The target is a DUF4258 domain-containing protein from Thermoproteota.

Target sequence: MVVLSPLYSLHVSKHARERMEERRVSLDEVIEALEDPVQIVYDEENDVYLALGSNEIAVVYAARGRVVEIVTVLRRQEYEALVGRLQGRRYKVVY

Starting binder sequence: LQRFIKKFQRFLENEDMTPEEAKREFREFMKEFEEAMRGEMSEAQIRRMMRQFRFMFRHYLFRLEEAEENQ

In silico complex, binder last:
């Protein structure tokens, strides 16, 4: 699925959509997390960003120029566990 | 609106800007955008566009900072 805006293309894979359905996360909630984050970290090994929204939805995505690819969505607790495991790797806080 | 989008796209294409220059230019861009769109769009619409500009800028800025640190 591709969602276009004037500034970027948002691509949501079939697998990401399936995880959104499993977690009952809407596309609007994903967009809110991306555009109103409380934290963003970068996983250098996998070249992806992890954004935790103020809505407590976390989104894992790749950003290449104006293309944003949603890899998966996480609940807050899953996000916190994943970020904890990234310790000991090179990762950076973006926001 | 279309003028600002084009200007922003060209801004993000500049790979020679320092992080500090980029932050200054982005602040000026956002101020100009908000003032120009007042009366043309609702306050909510203006804030939504500003969030989208910030989203794209954060990634651009992060890449500039990364490049500077790897020199």
């Amino acid at each position: 699925m591709v969602v276009l805006s004037p500034l970027y293309s948002l691509h949501v894979s079939k697998h990401a959509r399936e995880r959104m359905e499993e977690r009952r996360v809407s596309l609007d909630e994903v967009i809110e997390a991306l555009e109103d984050p409380v934290q963003i970290v970068y996983d250098e090994e996998n070249d992806v960003y992890l954004a935790l929204g103020s809505n407590e939805i976390a989104v894992v995505y790749a950003a290449r120029g104006r293309v944003v690819e949603i890899v998966t969505v996480l609940r807050r607790q899953e996000y916190e566990a994943l970020v904890g495991r990234l310790q000991g790797r090179r990762y950076k806080v973006v926001y | 609106l279309q003028r600002f989008i084009k200007k922003f796209q060209r801004f993000l294409e500049n790979e020679d800007m320092t992080p500090e220059e980029a932050k200054r230019e982005f602040r000026e861009f956002m101020k100009e955008f908000e003032e120009a769109m007042r009366g043309e769009m609702s306050e909510a619409q203006i804030r939504r566009m500003m969030r989208q500009f910030r989203f794209m800028f954060r990634h651009y800025l992060f890449r500039l900072e990364e490049a500077e640190e790897n020199q």

All structures and outcomes here are computed rather than measured, and each change in binding reflects how a structure prediction model rates that variant's interface.

The replacement R58E, in the binder's third helix, gives a poorer predicted binder than the starting design. The arginine rests against target P37, in a loop, and Y95, in a strand, whereas the glutamate only grazes target V94 and Y95. A shorter, negatively charged side chain probably covers this largely nonpolar patch less well. The starting design remains the template, the best design so far, on which the next variant is built.

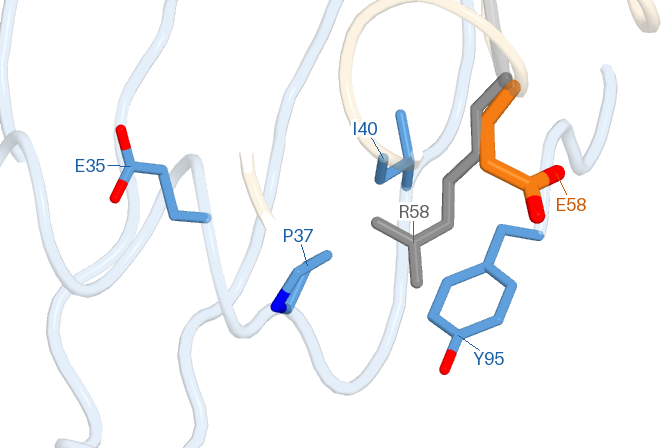
R58E, with the old side chain in gray, the new one in orange, and target E35, P37, I40 and Y95 in blue. Only one of the repeated predictions is pictured each time, with dashes for its possible hydrogen bonds; some don't hold up in repeat predictions, and the text doesn't count them.

At the same position, R58I is predicted to stabilize the complex. Isoleucine gives up target P37 but stays against Y95, and binder R54 gains hydrogen bonds to target Y95 and the backbone of E35. A compact hydrocarbon side chain may suit the tyrosine ring while leaving room for R54, one helical turn away, to settle. This variant becomes the template.

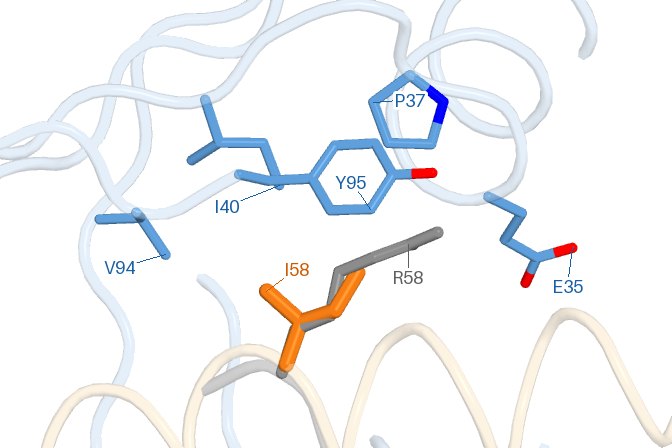
R58I beside target E35, P37, I40, V94 and Y95.

With F62Y, further along the third helix, predicted binding is weaker. The phenylalanine lies against the target strand residues Y42, Y49, K92 and V94, and tyrosine keeps all of these except Y49. The added hydroxyl lengthens the side chain and may push the ring out of its seat, with no hydrogen bond in return. The template keeps F62.

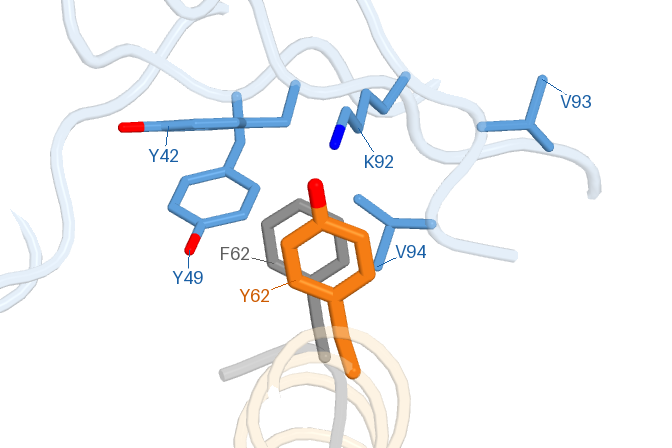
F62Y among target Y42, Y49, K92, V93 and V94.

The F62H variant is a better predicted binder. Histidine lets go of target K92 but preserves the contacts with Y42, Y49 and V94, and it adds a hydrogen bond to Y49. The likely advantage is that its polar atoms lie within a small ring, so it can pack and hydrogen bond without needing more room. H62 joins I58 in the template.

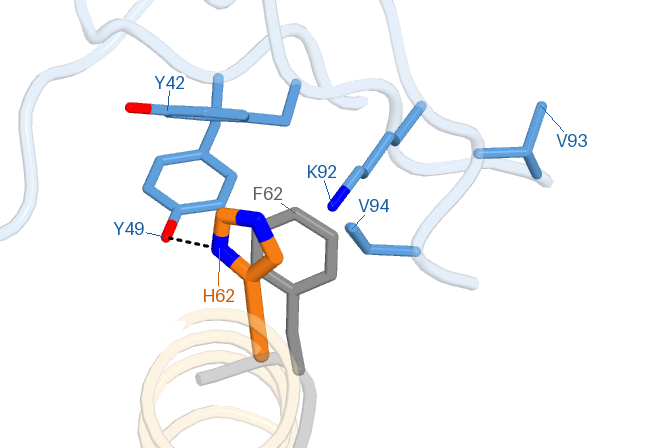
F62H among target Y42, Y49, K92, V93 and V94.

Together, Q9N and L12T in the first helix and H59I in the third are predicted to stabilize the complex. Binder Q9 simply leans on the target loop residue R66, while N9 adds hydrogen bonds to it, including one involving backbone. T12 also hydrogen bonds to R66, where leucine had no lasting contact. I59 keeps the histidine's contact with target A63 but loses Y49 and Y61, along with the hydrogen bond to Y61.

Elsewhere, binder F8 and M49 gain contact with target L7, and binder R54 stops packing against target Y95 while keeping its hydrogen bond. The polar network around R66 is a plausible source of the gain, although no replacement can be credited alone. All three pass into the template.

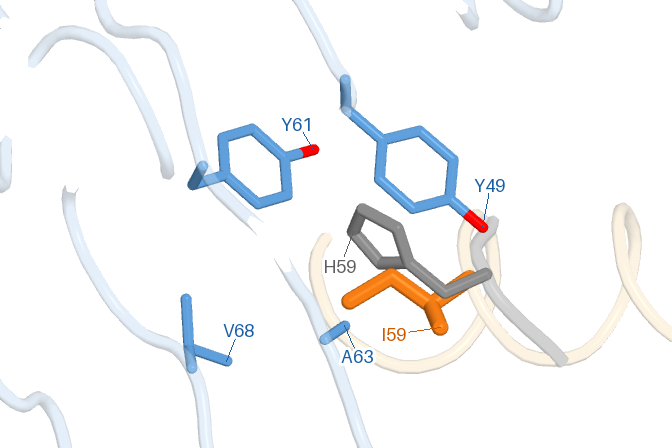
H59I with target Y49, Y61, A63 and V68.

Near the end of the third helix, E69Q leaves predicted binding about the same. The salt bridge to target K92 becomes a hydrogen bond, and binder E66 forms its own salt bridge with that lysine. The neighboring acid may be making up for the lost charge. The template retains E69.

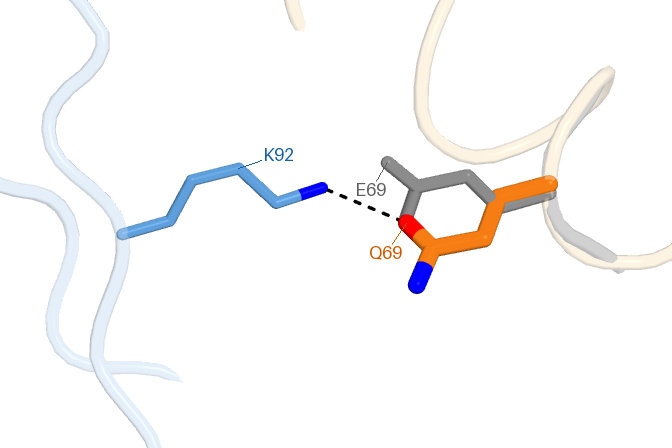
E69Q and target K92.

Shortening a third-helix side chain with I59V yields a poorer predicted binder. Both residues touch target A63, and the variant even gains a hydrogen bond from binder R63 to the backbone of target A63 and a salt bridge from binder E66 to target K92. The contacts therefore do not explain the loss, though the smaller valine may fill the space less completely. I59 stays.

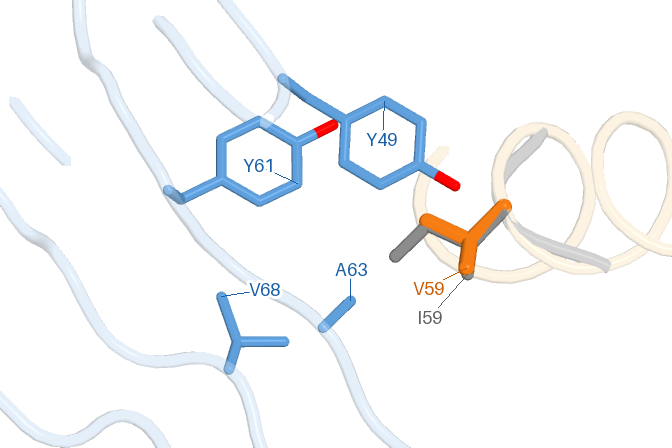
I59V with target Y49, Y61, A63 and V68.

Predicted binding is weaker when N9E in the first helix is combined with Q45E and I58R in the third. E9 trades the asparagine's hydrogen bonds and packing at target R66 for a salt bridge, and position 45 has no stable contact in either form. R58 reaches target P37 and Y95, whereas the template's isoleucine lies against I40 and Y95.

Binder R54 also loses its hydrogen bonds to target E35 and Y95, reversing what followed R58I. This makes the restored arginine a reasonable suspect, but N9E could contribute too. The template is unchanged.

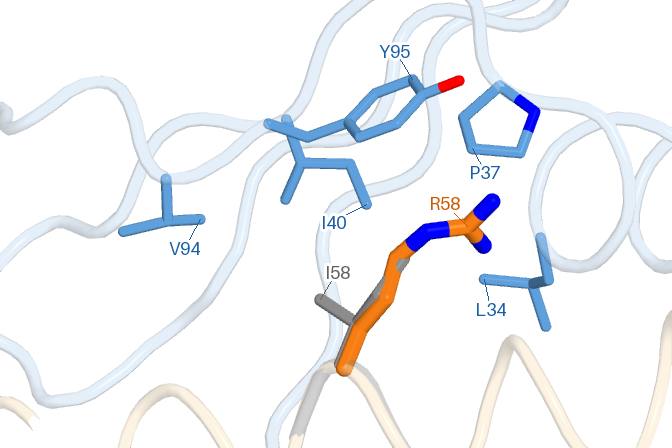
I58R beside target L34, P37, I40, V94 and Y95.

The third-helix variant Q52T is predicted to bind about as well as the template. Glutamine touches the target helix residue E35; threonine does too, adds a hydrogen bond to it, and reaches target L7 and Y8. Binder R51, F55 and M56 also pick up contacts. A busier interface is thus not necessarily a more favorable one, and the replacement is not kept.

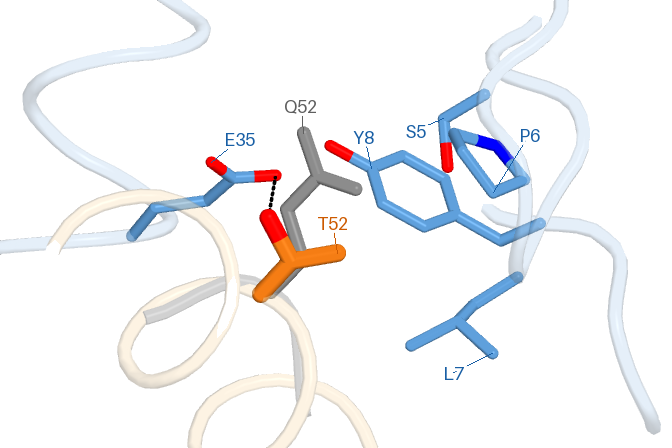
Q52T near target S5, P6, L7, Y8 and E35.

The combination of R54E, F55W and I59W, all in the third helix, is predicted to destabilize the complex severely. In the template, R54 hydrogen bonds to target E35 and Y95, F55 nestles among target Y8, L34, Y61 and V68, and I59 meets target A63. The variant cannot be placed reliably on the target, so its contacts are unknown. Crowding by tryptophans one turn apart and the charge reversal are both possible causes. The variant is set aside.

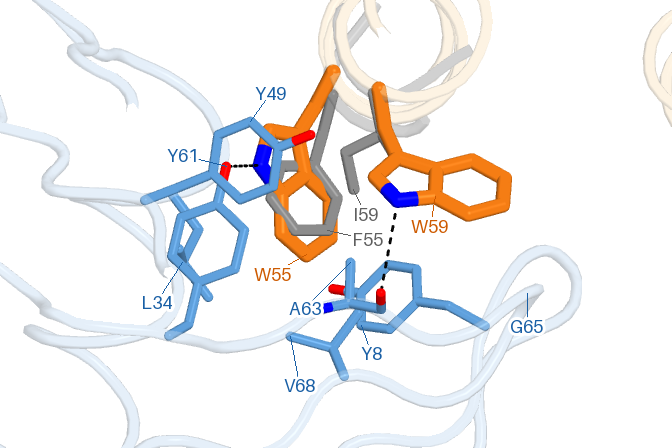
F55W and I59W with target Y8, L34, Y49, Y61, A63, G65 and V68.

In the first helix, N9R makes no appreciable difference to predicted binding. The asparagine's hydrogen bonds to target R66 disappear, and the arginine brings its own positive charge close to that residue. It also hydrogen bonds to the backbone of target P6, which may offset the cost. The template keeps N9.

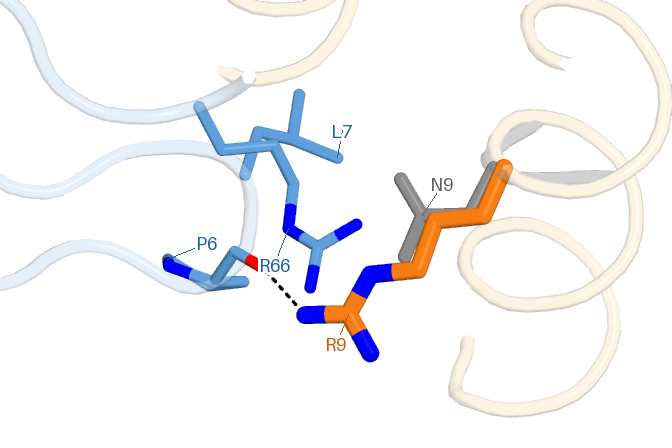
N9R near target P6, L7 and R66.

A variant with the consecutive third-helix replacements F53D, R54K and F55I is a far poorer predicted binder. No dependable bound arrangement emerges, so only the old contacts can guide interpretation. Aspartate puts a charge where F53 lay against target L7, lysine lacks the guanidinium group of the arginine that bonded to target E35 and Y95, and isoleucine removes the ring that reached target Y61 and V68. Any of these could matter, and none is carried forward.

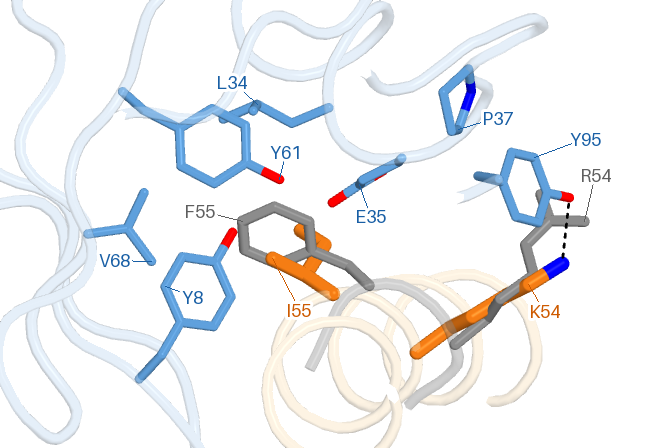
F55I and R54K with target Y8, L34, E35, P37, Y61, V68 and Y95.

With Q52K, the predicted stability of the complex is essentially unchanged. Lysine maintains the glutamine's contact with target E35 and adds a salt bridge to it. Charge pairs at a protein surface often gain little over their separate interactions with water, which may be the case here. Q52 remains in the template.

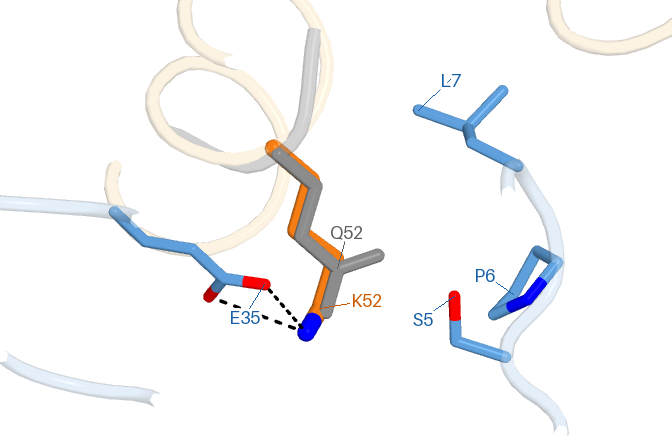
Q52K near target S5, P6, L7 and E35.

When F53Y, R54S and E66H are made together in the third helix, predicted binding is much weaker. Y53 rests on target L7 as the phenylalanine did, and position 66 merely exchanges glancing contacts with target Y42 and K92 for one with E44. The short S54 loses the arginine's hydrogen bonds to target E35 and Y95 and finds no steady partner, while binder F8 and M49 come away from target L7. The loss at position 54 is the most conspicuous, but its share cannot be separated from the others. The template stands.

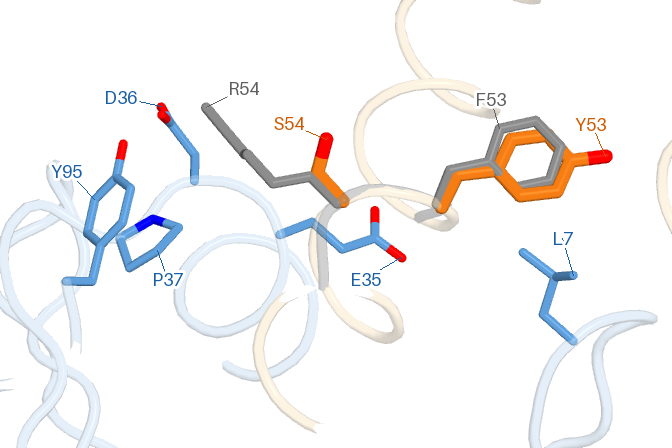
R54S and F53Y with target L7, E35, D36, P37 and Y95.

The third-helix replacements Q52R, F55L and I58Y are jointly predicted to destabilize the complex greatly. R52 forms a salt bridge with target E35, which glutamine only touched. L55 holds target Y8 and L34 but no longer reaches Y61 or V68, and Y58 keeps target Y95 but loses I40. The hydrogen bonds of binder R54 vanish as well. An underfilled pocket at position 55 and extra bulk at 58 could each be responsible, and the variant is dropped.

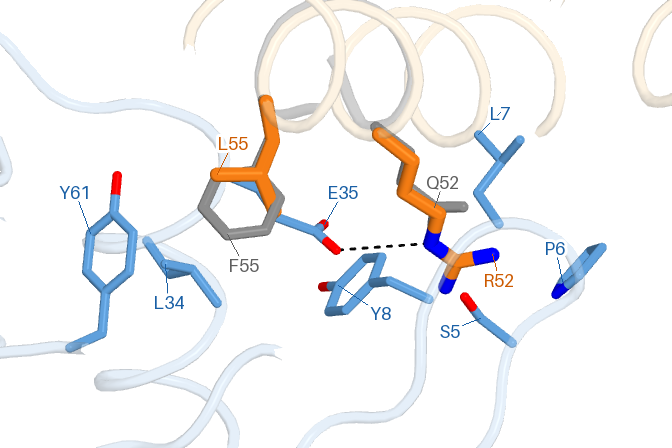
F55L and Q52R with target S5, P6, L7, Y8, L34, E35 and Y61.

Earlier in the third helix, R48Q gives neither a better nor a poorer predicted binder. The arginine only brushes target E35, and the glutamine has no persistent contact. There seems to be little to lose at this edge of the interface. R48 is retained.

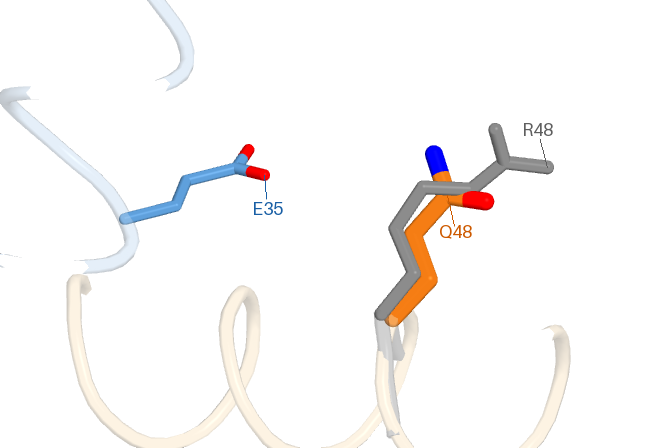
R48Q and target E35.

Predicted binding holds roughly level with I5E, in the first helix. Glutamate lies against the target loop residues P6 and L7 just as isoleucine does, perhaps using its methylene groups while its charge faces water. Binder N9 gains a hydrogen bond to the backbone of target P6, and binder M49 loses touch with target L7. The template keeps I5.

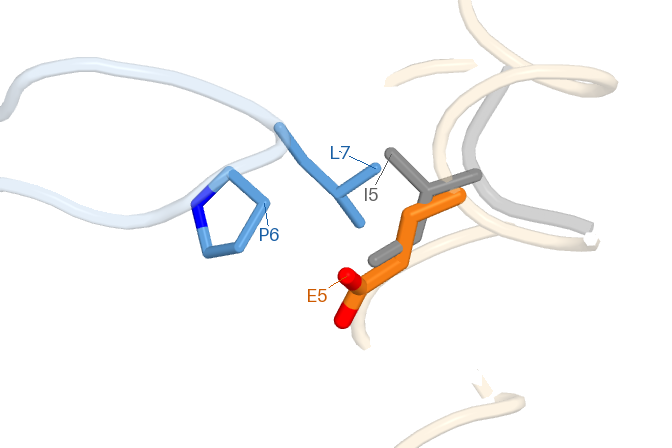
I5E beside target P6 and L7.

On its own, F55I produces a far poorer predicted binder. Isoleucine still meets target Y8 and L34 and now touches E35, but it falls short of the strand residues Y61 and V68. Contacts shift as far away as the first helix, where binder F8 leaves target L7 and binder N9 loses its backbone hydrogen bond with target R66. Hydrophobicity alone appears insufficient here: the pocket seems to need the reach and flat shape of the phenyl ring, consistent with the variant containing F55L. F55 stays.

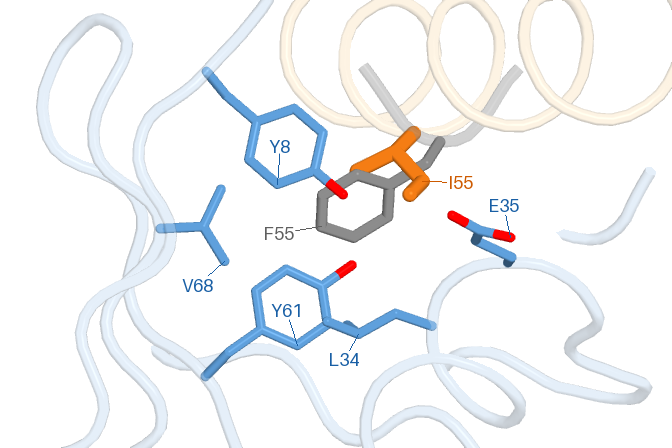
F55I among target Y8, L34, E35, Y61 and V68.

The single replacement R54E is predicted to destabilize the complex. Arginine hydrogen bonds to target Y95 and the backbone of E35, whereas glutamate makes only marginal contact with Y95. A carboxylate cannot donate a hydrogen bond to a backbone carbonyl, and it may also be repelled by target E35 and D36. The template retains R54.

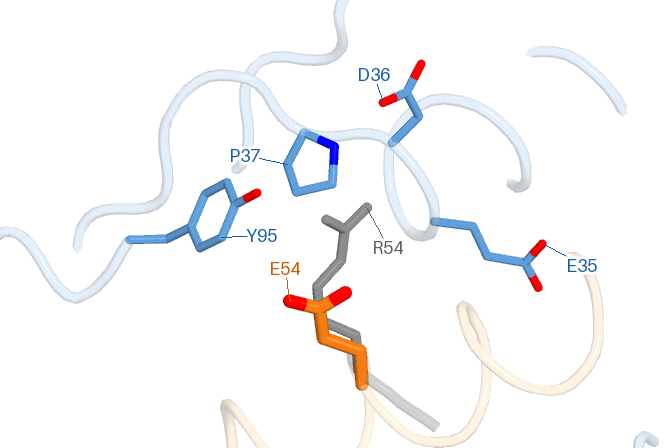
R54E beside target E35, D36, P37 and Y95.

The best design overall carries Q9N, L12T, R58I, H59I and F62H. It is a far better predicted binder than the starting design, and its interface is modelled with confidence.

Final binder sequence: LQRFIKKFNRFTENEDMTPEEAKREFREFMKEFEEAMRGEMSEAQIRRMMRQFRFMFIIYLHRLEEAEENQ

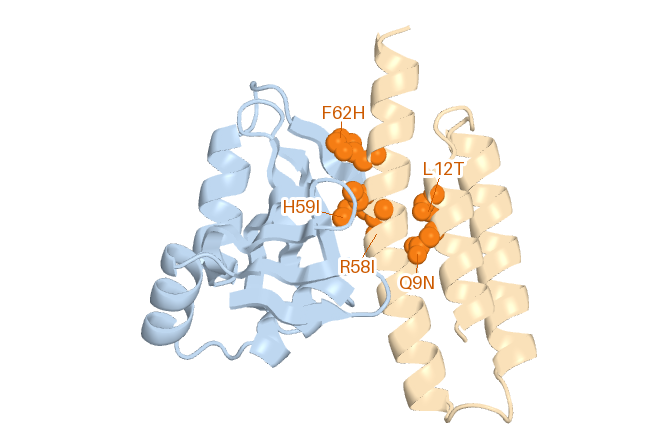
The whole final complex, with the target in pale blue, the binder in pale orange, and the side chains that differ from the start as orange spheres.

Against this target, the predictions favor a binder whose third helix presents closely fitted side chains at positions 54, 55, 58, 59 and 62. Position 55 calls for phenylalanine, spanning target Y8, L34, Y61 and V68. Position 54 favors arginine, a long hydrogen bond donor that links target Y95 and the backbone of E35. Isoleucine suits position 58, against target I40 and Y95, and does better than valine at 59, against target A63. At 62, histidine is preferred, probably because it both packs against and hydrogen bonds to target Y49. In the first helix, small polar residues at 9 and 12 can engage target R66, although their benefit is seen only together with H59I.

The predictions disfavor isoleucine at 55, glutamate at 54, arginine or glutamate at 58, and tyrosine at 62. Leucine or tryptophan at 55, tryptophan at 59, tyrosine at 58, and serine or lysine at 54 are also suspect, but appear only alongside other replacements. Binder positions 5, 48, 52 and 69 tolerate the single replacements tried, as position 9 does arginine, and an added salt bridge or hydrogen bond from position 52 to target E35 brings no clear gain in predicted binding.